# Antibody substitutions against a Hyphomonas PilZ domain protein

The target was a PilZ domain-containing protein from Hyphomonas, and the sequence used may represent just one of its domains. The binder was a 220-residue antibody Fv.

Target sequence: MTTMNRRGRRTQLAETGLIRIGLFRKLQCEIRDVSPGGARIVIPEGAELPEEFRMRLPHFKTPRHCIRRWQCGSETGVEFKQD

Starting heavy and light chains: VH: EVQLQESGPSLVKPSQTLSLTCSVTGDSVTNNPWSWIRKFPGNKLEYMGYISSDGKTGYHPSLKSRISITRDTSKNQYYLQLNSVTTEDTATYYCARINDPYWGQGTSVTVSS VL: DIVLTQSPATLSVTPGDSVSLSCRASQSIGSSLHWYQQKSHESPRLLIKYGSTLESGIPSRFSGSGSGTDFTLSINSVETEDFGMYFCQQVNKTPFTFGGGTKLEIK

In silico complex, binder last:
């Protein structure tokens, strides 16, 4: 892989989130973009998300309450709900 | 400010390939999923398909055999190809961003002999 | 495909009336629904995103409500510039289908 290919690839900048669904279900996701109001994530292929869920981000102590806003294949937009 | 602009021919003959370009400014085609949508005479809107931030595509099942969506990240453009067109493909074609939606102005395409 | 059914197909009103437009989804889409206005020869104008969030620059006489399968666009005190087509679009799952539209016209 060339140096130009590495510099153009987004996966080098992606961080991992942990999605929690109920007591027993956990999904890892790739975090592509984060803002105060939401995030854009990539979930495992074929996975399904409920309308609301908790997601732990690498730089936050407390999981964020997420609302699933749109899903385009494996790419998903979420909004952070204020608690 | 995000802006999208469609370009391409306004007239295409039946059985030919319709090729359209969406030029994006104010955002990157690699930052969001991007869509093609068309409006038929009679005000019916049809979602045609998307290209994701990773370059993966998804197409409406009725178009899957003849549609292709691609991109050129260096030009910040994405493209629609629709093969084997008929008069039923006459429509206004829009490019659009999915998440916080922004729409282009639309381009009218007529399929006629 | 998720089918969106809009009703009524046409709504004839006098300026100053308050109206509600319906969009029903064939399965739950949470709040993943947008409302658009489209006038002749223009691109769709986003009014309401994600069921109830008013887009910046849209007059407060527009509001959206509902979740799951039943969604409503309300216009308090219709103004003359409000006449035109109204569409809903779901963004829960591709293909991101549209409703058939409601035409708001002057009585």
């Amino acid at each position: 892989m060339t140096t130009m290919n590495r510099r153009g690839r987004r996966t080098q900048l992606a961080e991992t989130g942990l999605i929690r669904i109920g007591l027993f279900r956990k999904l890892q996701c790739e975090i592509r973009d984060v803002s105060p109001g939401g995030a854009r994530i990539v979930i495992p292929e074929g996975a399904e998300l409920p309308e609301e869920f908790r997601m732990r981000l690498p730089h936050f102590k407390t999981p964020r309450h997420c609302i699933r806003r749109w899903q385009c294949g494996s790419e998903t937009g979420v909004e952070f709900k204020q608690d | 400010e995000v802006q999208l602009q469609e370009s391409g021919p306004s007239l295409v003959k039946p059985s030919q390939t319709l090729s359209l370009t969406c030029s994006v400014t104010g955002d990157s085609v690699t930052n969001n999923p991007w869509s093609w949508i068309r409006k038929f005479p009679g005000n019916k809107l049809e979602y045609m398909g998307y290209i994701s931030s990773d370059g993966k595509t998804g197409y409406h099942p009725s178009l899957k055999s003849r549609i292709s969506i691609t991109r050129d990240t260096s030009k910040n453009q994405y493209y629609l190809q629709l093969n084997s067109v008929t008069t039923e493909d006459t429509a206004t074609y829009y490019c659009a961003r999915i998440n916080d939606p922004y729409w282009g102005q639309g381009t009218s395409v007529t399929v006629s002999s | 495909d998720i089918v969106l059914t809009q009703s009524p197909a046409t709504l004839s009103v006098t300026p100053g009336d308050s109206v509600s437009l319906s969009c029903r989804a064939s399965q739950s889409i949470g709040s993943s629904l947008h409302w658009y206005q489209q006038k002749s020869h223009e691109s769709p104008r986003l009014l309401i995103k994600y069921g109830s969030t008013l887009e910046s620059g849209i007059p407060s006489r527009f509001s959206g409500s509902g979740s799951g399968t039943d969604f409503t666009l309300s216009i308090n005190s219709v103004e003359t510039e409000d006449f035109g087509m109204y569409f809903c679009q779901q963004v829960n799952k591709t293909p991101f289908t549209f409703g058939g539209g409601t035409k708001l016209e002057i009585k």

The site lay mainly on strands, which supplied target R32, R40, V42, the stretch from R68 to C72, and E75. Loops added E48 to E51 and G73. Initially, the heavy chain faced R32, R40 and E75, the light chain faced E51, R68, R69 and Q71, and both packed against W70 and C72.

All structures and effects on binding here were computational predictions, not measurements. Numbering runs sequentially along each chain, without an antibody numbering scheme. Binder residues are labeled heavy-chain or light-chain, and unlabeled residues belong to the target. Each variant was built on and compared with the current lead, the best design up to that point.

## Light-chain G30H

Light-chain G30H, in CDR-L1, was predicted to leave binding essentially unchanged. The glycine had hydrogen-bonded to target E51 through its backbone, whereas histidine packed against that glutamate. Light-chain S31 also lost its hydrogen bond to R69. The added packing may have offset the lost polar contacts, and the starting design remained the current lead.

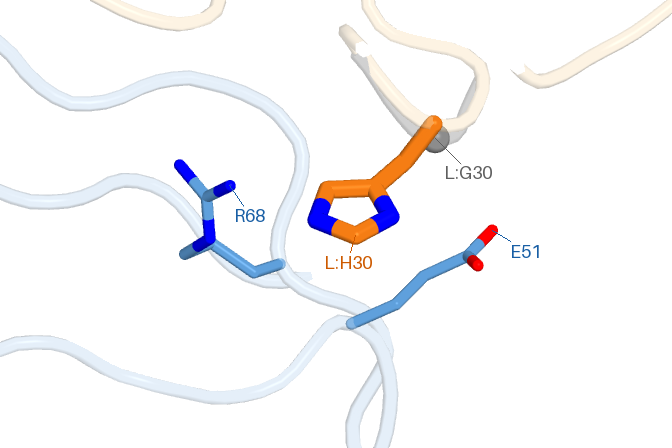
Light-chain G30H is shown near target E51 and R68, with the old residue in gray, the new side chain in orange and target residues in blue. In every panel, a dashed line is a polar contact in that particular model; the text goes by what most predictions agree on, which may be fewer bonds.

## Light-chain V91I and K93Y

The CDR-L3 pair of light-chain V91I and K93Y was computed to be neutral. Isoleucine kept valine's packing on target W70 but lacked its backbone hydrogen bond with Q71. Tyrosine packed against Q71, which lysine had only grazed. Elsewhere, light-chain S31 let go of R69 and light-chain Y50 came off W70. The bulkier loop seemed to exchange contacts without net benefit, and neither substitution was kept.

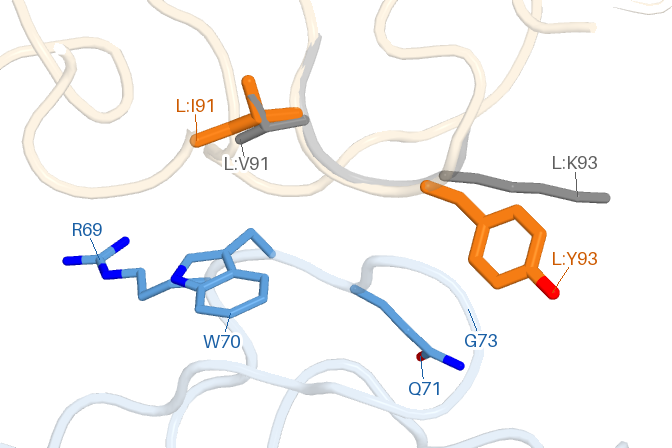
Light-chain V91I and K93Y are shown with target R69, W70, Q71 and G73.

## Heavy-chain Y50A and light-chain S31Q

Heavy-chain Y50A together with light-chain S31Q was predicted to impair binding severely. In the current lead, the CDR-H2 tyrosine packed on target C72 and the CDR-L1 serine hydrogen-bonded to R69. The variant could not be placed reliably on the target, so its contacts were unknown. Removing an aromatic ring could have left a gap beside C72, and the longer glutamine could have fitted poorly near R69, but their effects could not be separated. Both were discarded.

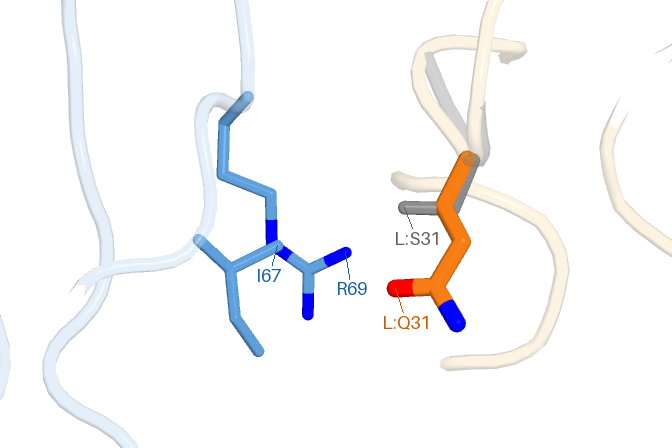
Light-chain S31Q is shown near target I67 and R69, with the variant overlaid on the earlier design's pose.

## Heavy-chain D54V and I98V

Combining heavy-chain D54V and I98V was expected to make little difference to affinity. Valine in CDR-H2 gave up aspartate's salt bridge with target R32 and hardly reached the arginine. In CDR-H3, shortening isoleucine to valine preserved packing on W70 but lost C72. The salt bridge thus appeared dispensable in this combination, perhaps because water competes well for such charges. The current lead was retained.

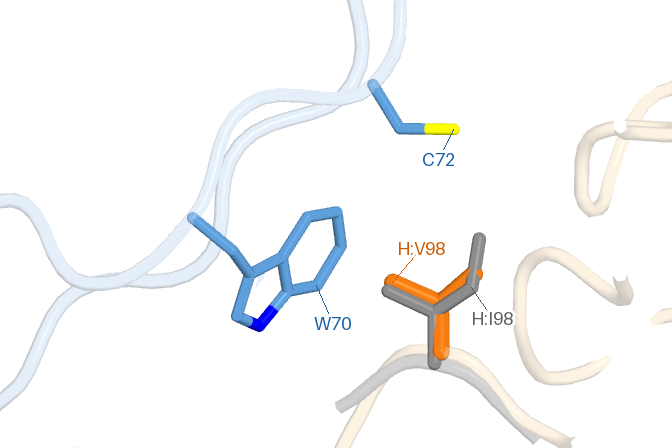
Heavy-chain I98V is shown beside target W70 and C72.

## Light-chain G30N and S31E

No clear change in binding was predicted for light-chain G30N with S31E. Asparagine packed on target E51 in place of glycine's backbone hydrogen bond, and glutamate turned serine's hydrogen bond with R69 into a salt bridge. Heavy-chain Y50 gained a hydrogen bond to the G73 backbone, but light-chain Y50 lost its W70 packing and light-chain V91 its backbone bond with Q71. Those losses may have cancelled the benefit of complementary charge, and the pair was dropped.

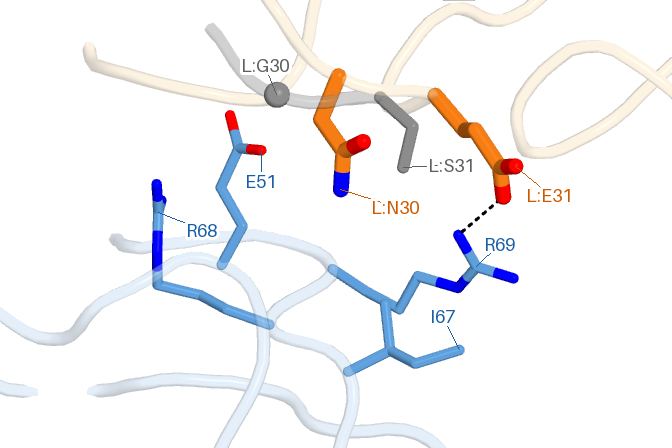
Light-chain G30N and S31E are shown with target E51, I67, R68 and R69.

## Light-chain I29V

Light-chain I29V was computed to be neither favorable nor unfavorable. This CDR-L1 isoleucine had only brushed target E51, and the shorter valine made no consistent contact with the target. There was apparently little to lose by trimming it, and the current lead stayed the same.

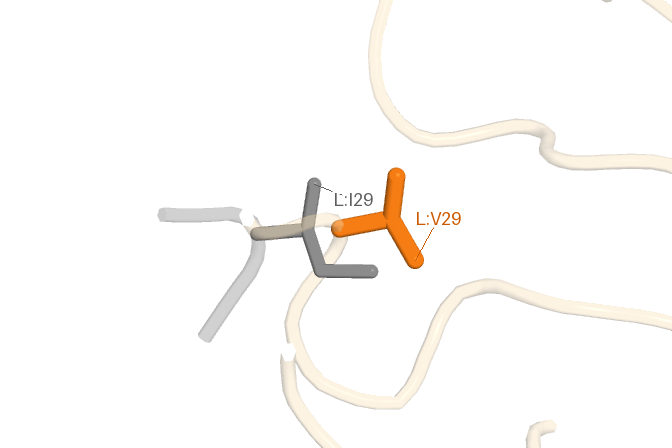
Light-chain I29V is shown, with no target residue close enough to be drawn.

## Heavy-chain Y50F

Affinity was expected to hold steady with heavy-chain Y50F. Phenylalanine packed on target C72 just as tyrosine had, which suggested that the ring supplied this contact and the hydroxyl added little. The substitution was not carried forward.

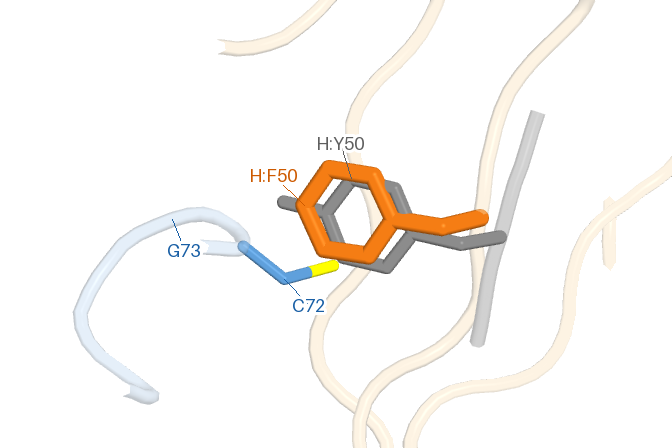
Heavy-chain Y50F is shown beside target C72 and G73.

## Light-chain S32K and F96Y

Light-chain S32K with F96Y was computed to be unfavorable. The CDR-L1 serine had hydrogen-bonded to the backbone of target R69. Lysine instead bonded to the R68 backbone and packed against that arginine, bringing two positive charges close together. In CDR-L3, tyrosine replaced phenylalanine's packing on Q71 and C72 with a hydrogen bond to the Q71 backbone.

The pose also shifted. Heavy-chain Y50, S52 and S53 gained contacts with G73, E75 and R40, respectively, while heavy-chain N31, P33 and I98 lost theirs with R40, E75 and W70. Charge repulsion and lost packing were both plausible causes, and neither substitution was kept.

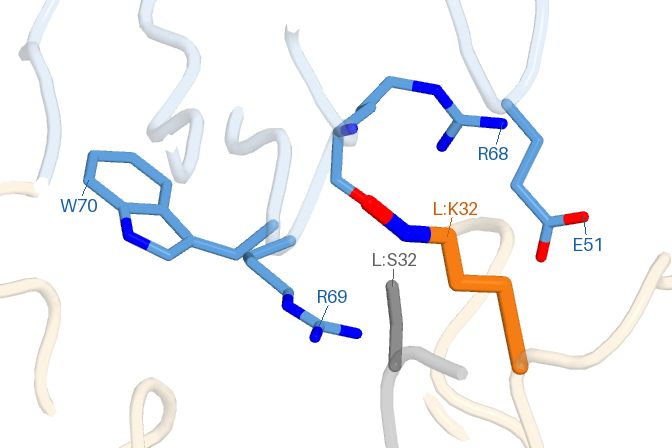
Light-chain S32K is shown with target E51, R68, R69 and W70.

## Light-chain I29R

Light-chain I29R was predicted to bind about as well as the current lead. Like isoleucine, arginine made only glancing contact with target E51, and no salt bridge formed. Heavy-chain Y50 picked up a hydrogen bond to the G73 backbone, while light-chain Y50 and V91 came off W70 and the latter lost its backbone bond with Q71. Together with the valine result, this suggested a position poorly placed to engage the target. Isoleucine stayed.

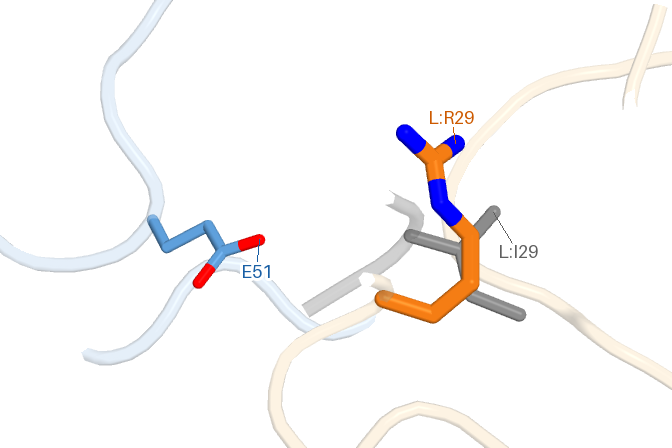
Light-chain I29R is shown near target E51.

## Heavy-chain N32Q and light-chain Y50F

The computed effect of heavy-chain N32Q plus light-chain Y50F was negligible. In CDR-H1, the longer glutamine packed on target R40, which asparagine had scarcely reached. In CDR-L2, phenylalanine preserved tyrosine's packing on R69 and W70, so that contact did not seem to need the hydroxyl. Neither conservative substitution entered the current lead.

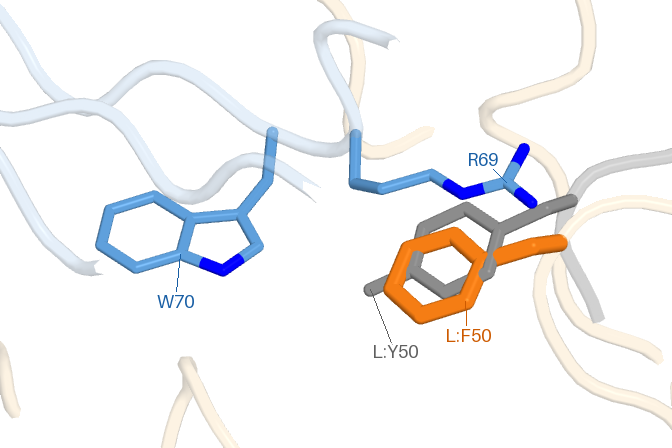
Light-chain Y50F is shown beside target R69 and W70.

## Heavy-chain S53Y and light-chain S28R

Heavy-chain S53Y with light-chain S28R was predicted to improve binding. In CDR-H2, serine's hydrogen bonds to target R40 and E75 gave way to tyrosine packing across R32, V42 and E75. In CDR-L1, arginine formed a salt bridge with E51 where serine had made a hydrogen bond. Heavy-chain N32 gained a hydrogen bond to R40, although heavy-chain P33 lost E75 and heavy-chain I98 lost both W70 and C72.

A broad ring suits valine and the aliphatic stems of charged residues, and a long cation suits a loop glutamate, so either substitution could have contributed. This variant became the current lead.

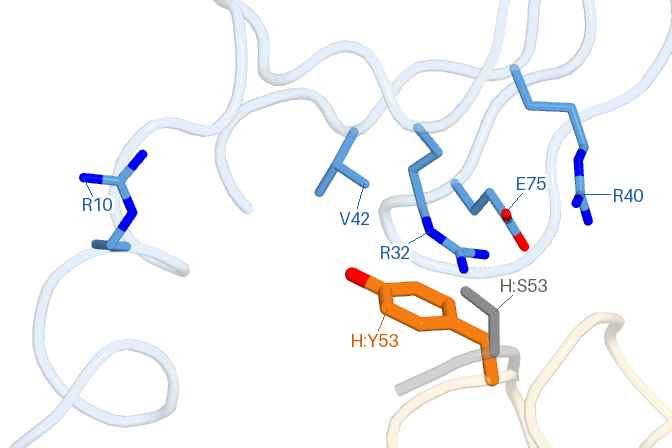
Heavy-chain S53Y is shown with target R10, R32, R40, V42 and E75.

## Light-chain G30A

Light-chain G30A was expected to reduce affinity. In the current lead, glycine was only just in contact with target E51, and alanine packed against it. Light-chain N92 gained a hydrogen bond to R68, while light-chain S31 lost its bond to R69. These contacts did not explain the result, since histidine had been tolerated here in the starting design with the same loss at R69. Glycine was retained.

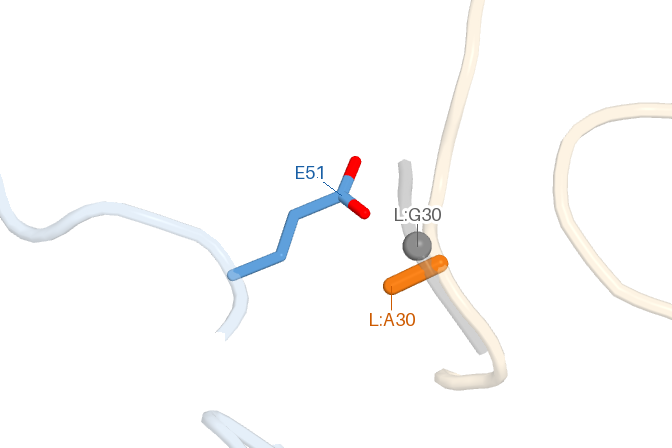
Light-chain G30A is shown beside target E51.

## Heavy-chain N31Y

Heavy-chain N31Y, in CDR-H1, was predicted to have no appreciable effect on binding. Asparagine's backbone had hydrogen-bonded to target R40. Tyrosine packed on R40, hydrogen-bonded to D33 and used its backbone to bond with R32. Light-chain N92 gained a hydrogen bond to R68, but light-chain T94 came off C72. Reaching more of the target evidently brought no net advantage, and the substitution was set aside.

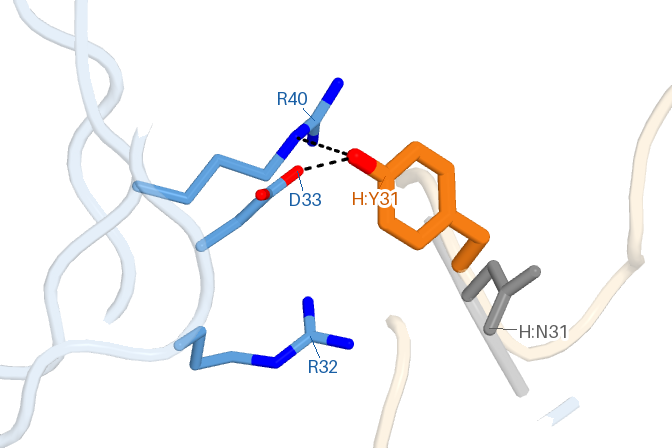
Heavy-chain N31Y is shown with target R32, D33 and R40.

## Heavy-chain N99P

Heavy-chain N99P, in CDR-H3, was computed to be favorable. Both residues packed on target W70. The backbone hydrogen bond with Q71 passed from light-chain V91 to light-chain N92, and light-chain S31 lost its bond to R69. The contacts alone showed no obvious gain, but proline's nonpolar ring suits a tryptophan face and may also have stiffened the loop. It was carried into the current lead.

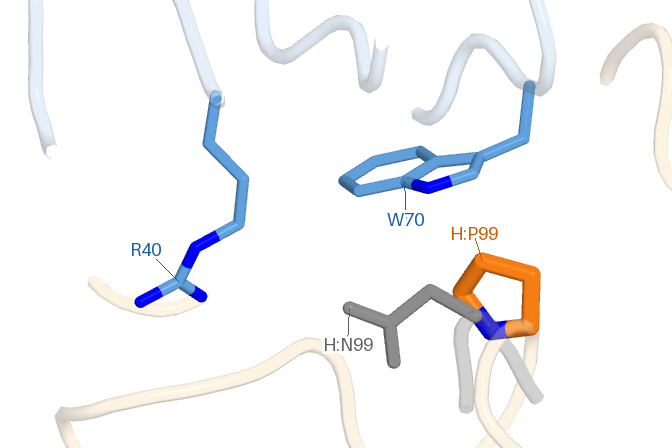
Heavy-chain N99P is shown near target R40 and W70.

## Light-chain N92W

Light-chain N92W was expected to enhance affinity. The CDR-L3 asparagine had used its backbone to hydrogen-bond with target R68 and Q71. Tryptophan kept those bonds, packed on E51 and R68, and added a hydrogen bond to E48. Light-chain V91 and T94 also gained backbone bonds with Q71.

An indole offers both a broad surface and a hydrogen-bond donor, which probably suited this meeting of an acidic loop and an arginine. It may also have steadied CDR-L3 against the target strand. The variant became the current lead.

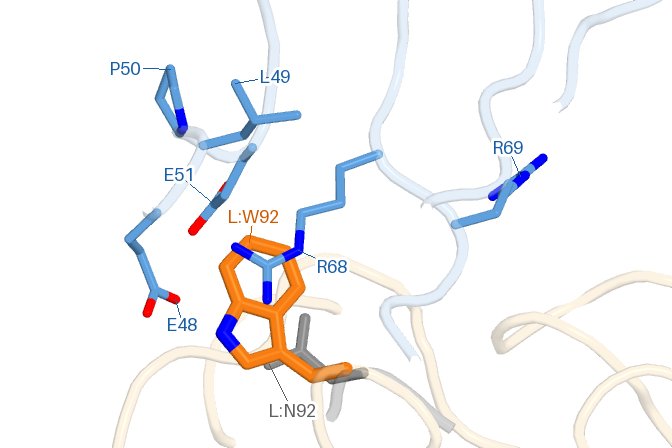
Light-chain N92W is shown with target E48, L49, P50, E51, R68 and R69.

## Heavy-chain P99E and light-chain S32T

Heavy-chain P99E combined with light-chain S32T was predicted to impair binding. Glutamate kept proline's contact with target W70, packed on R40 and formed salt bridges with R10 and R40. Threonine packed on R69 but lost serine's hydrogen bond to its backbone. Heavy-chain I98 regained W70, while heavy-chain N31 lost a hydrogen bond to R40 and light-chain W92 and T94 lost their backbone bonds with Q71.

The salt bridges apparently could not make up for the lost hydrogen bonds or proline's rigidity. Neither substitution could be blamed alone, and both were discarded.

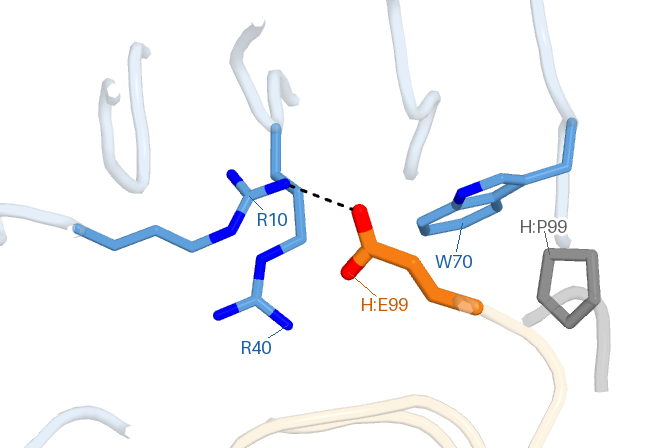
Heavy-chain P99E is shown with target R10, R40 and W70, with the old binder overlaid on the new pose.

## Light-chain G30N

On its own, light-chain G30N was computed to be neutral. Asparagine packed on target E51, which glycine only skimmed, and other contacts held. Histidine, alanine and asparagine had now all packed there without a predicted benefit. Glycine did not appear essential, but it stayed in the current lead.

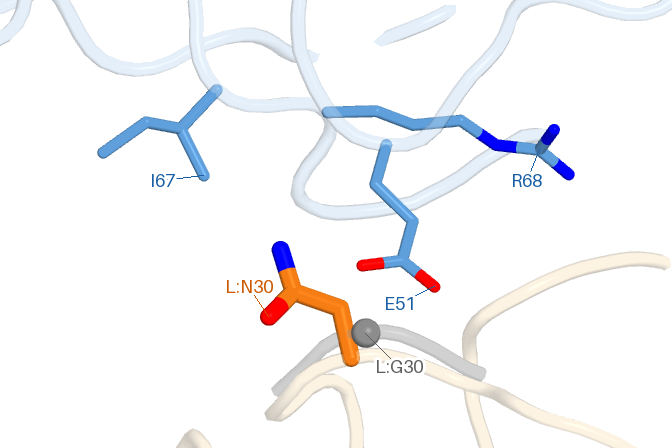
Light-chain G30N is shown with target E51, I67 and R68.

## Heavy-chain Y53S

Reverting with heavy-chain Y53S was expected to leave affinity much the same. Tyrosine's packing on target R32, V42 and E75 gave way to serine's original hydrogen bonds with R40 and E75. Heavy-chain P33 regained E75, while heavy-chain N31 and N32 lost hydrogen bonds to R40.

The two arrangements seemed interchangeable. This pointed to light-chain S28R as the likelier source of the earlier paired gain, although the background had since changed. Tyrosine was retained.

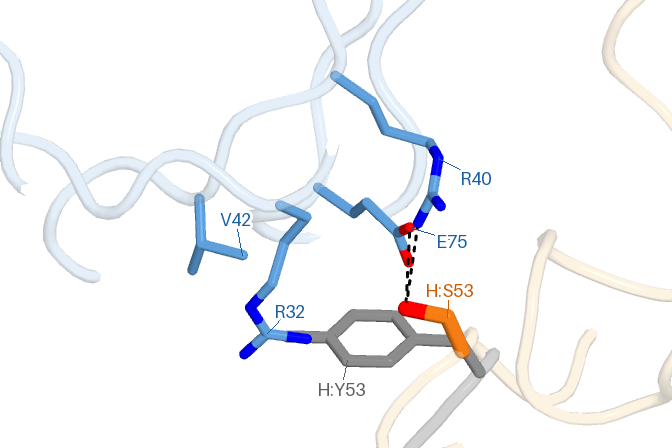
Heavy-chain Y53S is shown with target R32, R40, V42 and E75.

## The final design and what the predictions favored

The best design overall carried heavy-chain S53Y and N99P with light-chain S28R and N92W. It was predicted to bind far better than the starting design, and its interface was modelled with confidence.

Final heavy and light chains: VH: EVQLQESGPSLVKPSQTLSLTCSVTGDSVTNNPWSWIRKFPGNKLEYMGYISYDGKTGYHPSLKSRISITRDTSKNQYYLQLNSVTTEDTATYYCARIPDPYWGQGTSVTVSS VL: DIVLTQSPATLSVTPGDSVSLSCRASQRIGSSLHWYQQKSHESPRLLIKYGSTLESGIPSRFSGSGSGTDFTLSINSVETEDFGMYFCQQVWKTPFTFGGGTKLEIK

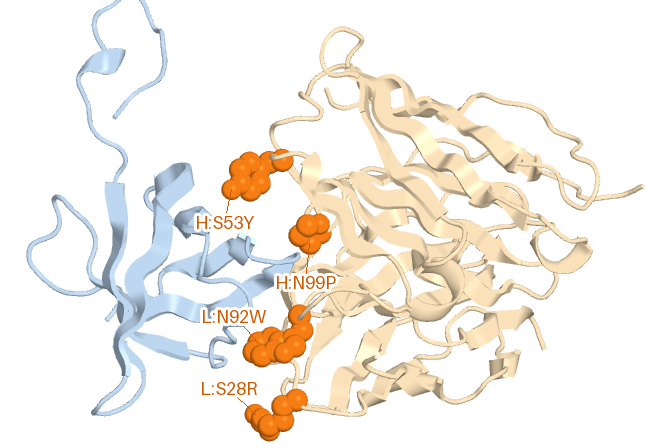
The whole final complex is shown with the target in pale blue, the binder in pale orange and the side chains that differ from the start as orange spheres.

The predictions favored nonpolar packing around target W70 and C72, supplied by heavy-chain P33, Y50 and P99 and light-chain V91 and F96, with backbone hydrogen bonds from CDR-L3 to Q71. The clearest individual gains came from proline at heavy-chain 99 and tryptophan at light-chain 92, which spanned E48, E51 and R68. Arginine at light-chain 28 probably helped by pairing with E51. Heavy-chain 50 accepted tyrosine or phenylalanine, and heavy-chain 53 accepted either aromatic packing or serine's hydrogen bonds.

The predictions also favored keeping a small serine at light-chain 32, bonded to the R69 backbone, and avoiding alanine at light-chain 30. Removing the heavy-chain 50 ring, placing lysine beside R68 and replacing heavy-chain P99 with glutamate all warranted caution, though each was tested only alongside another substitution. Extra salt bridges to the target's arginines brought no predicted gain in variants that also lost backbone bonding to Q71.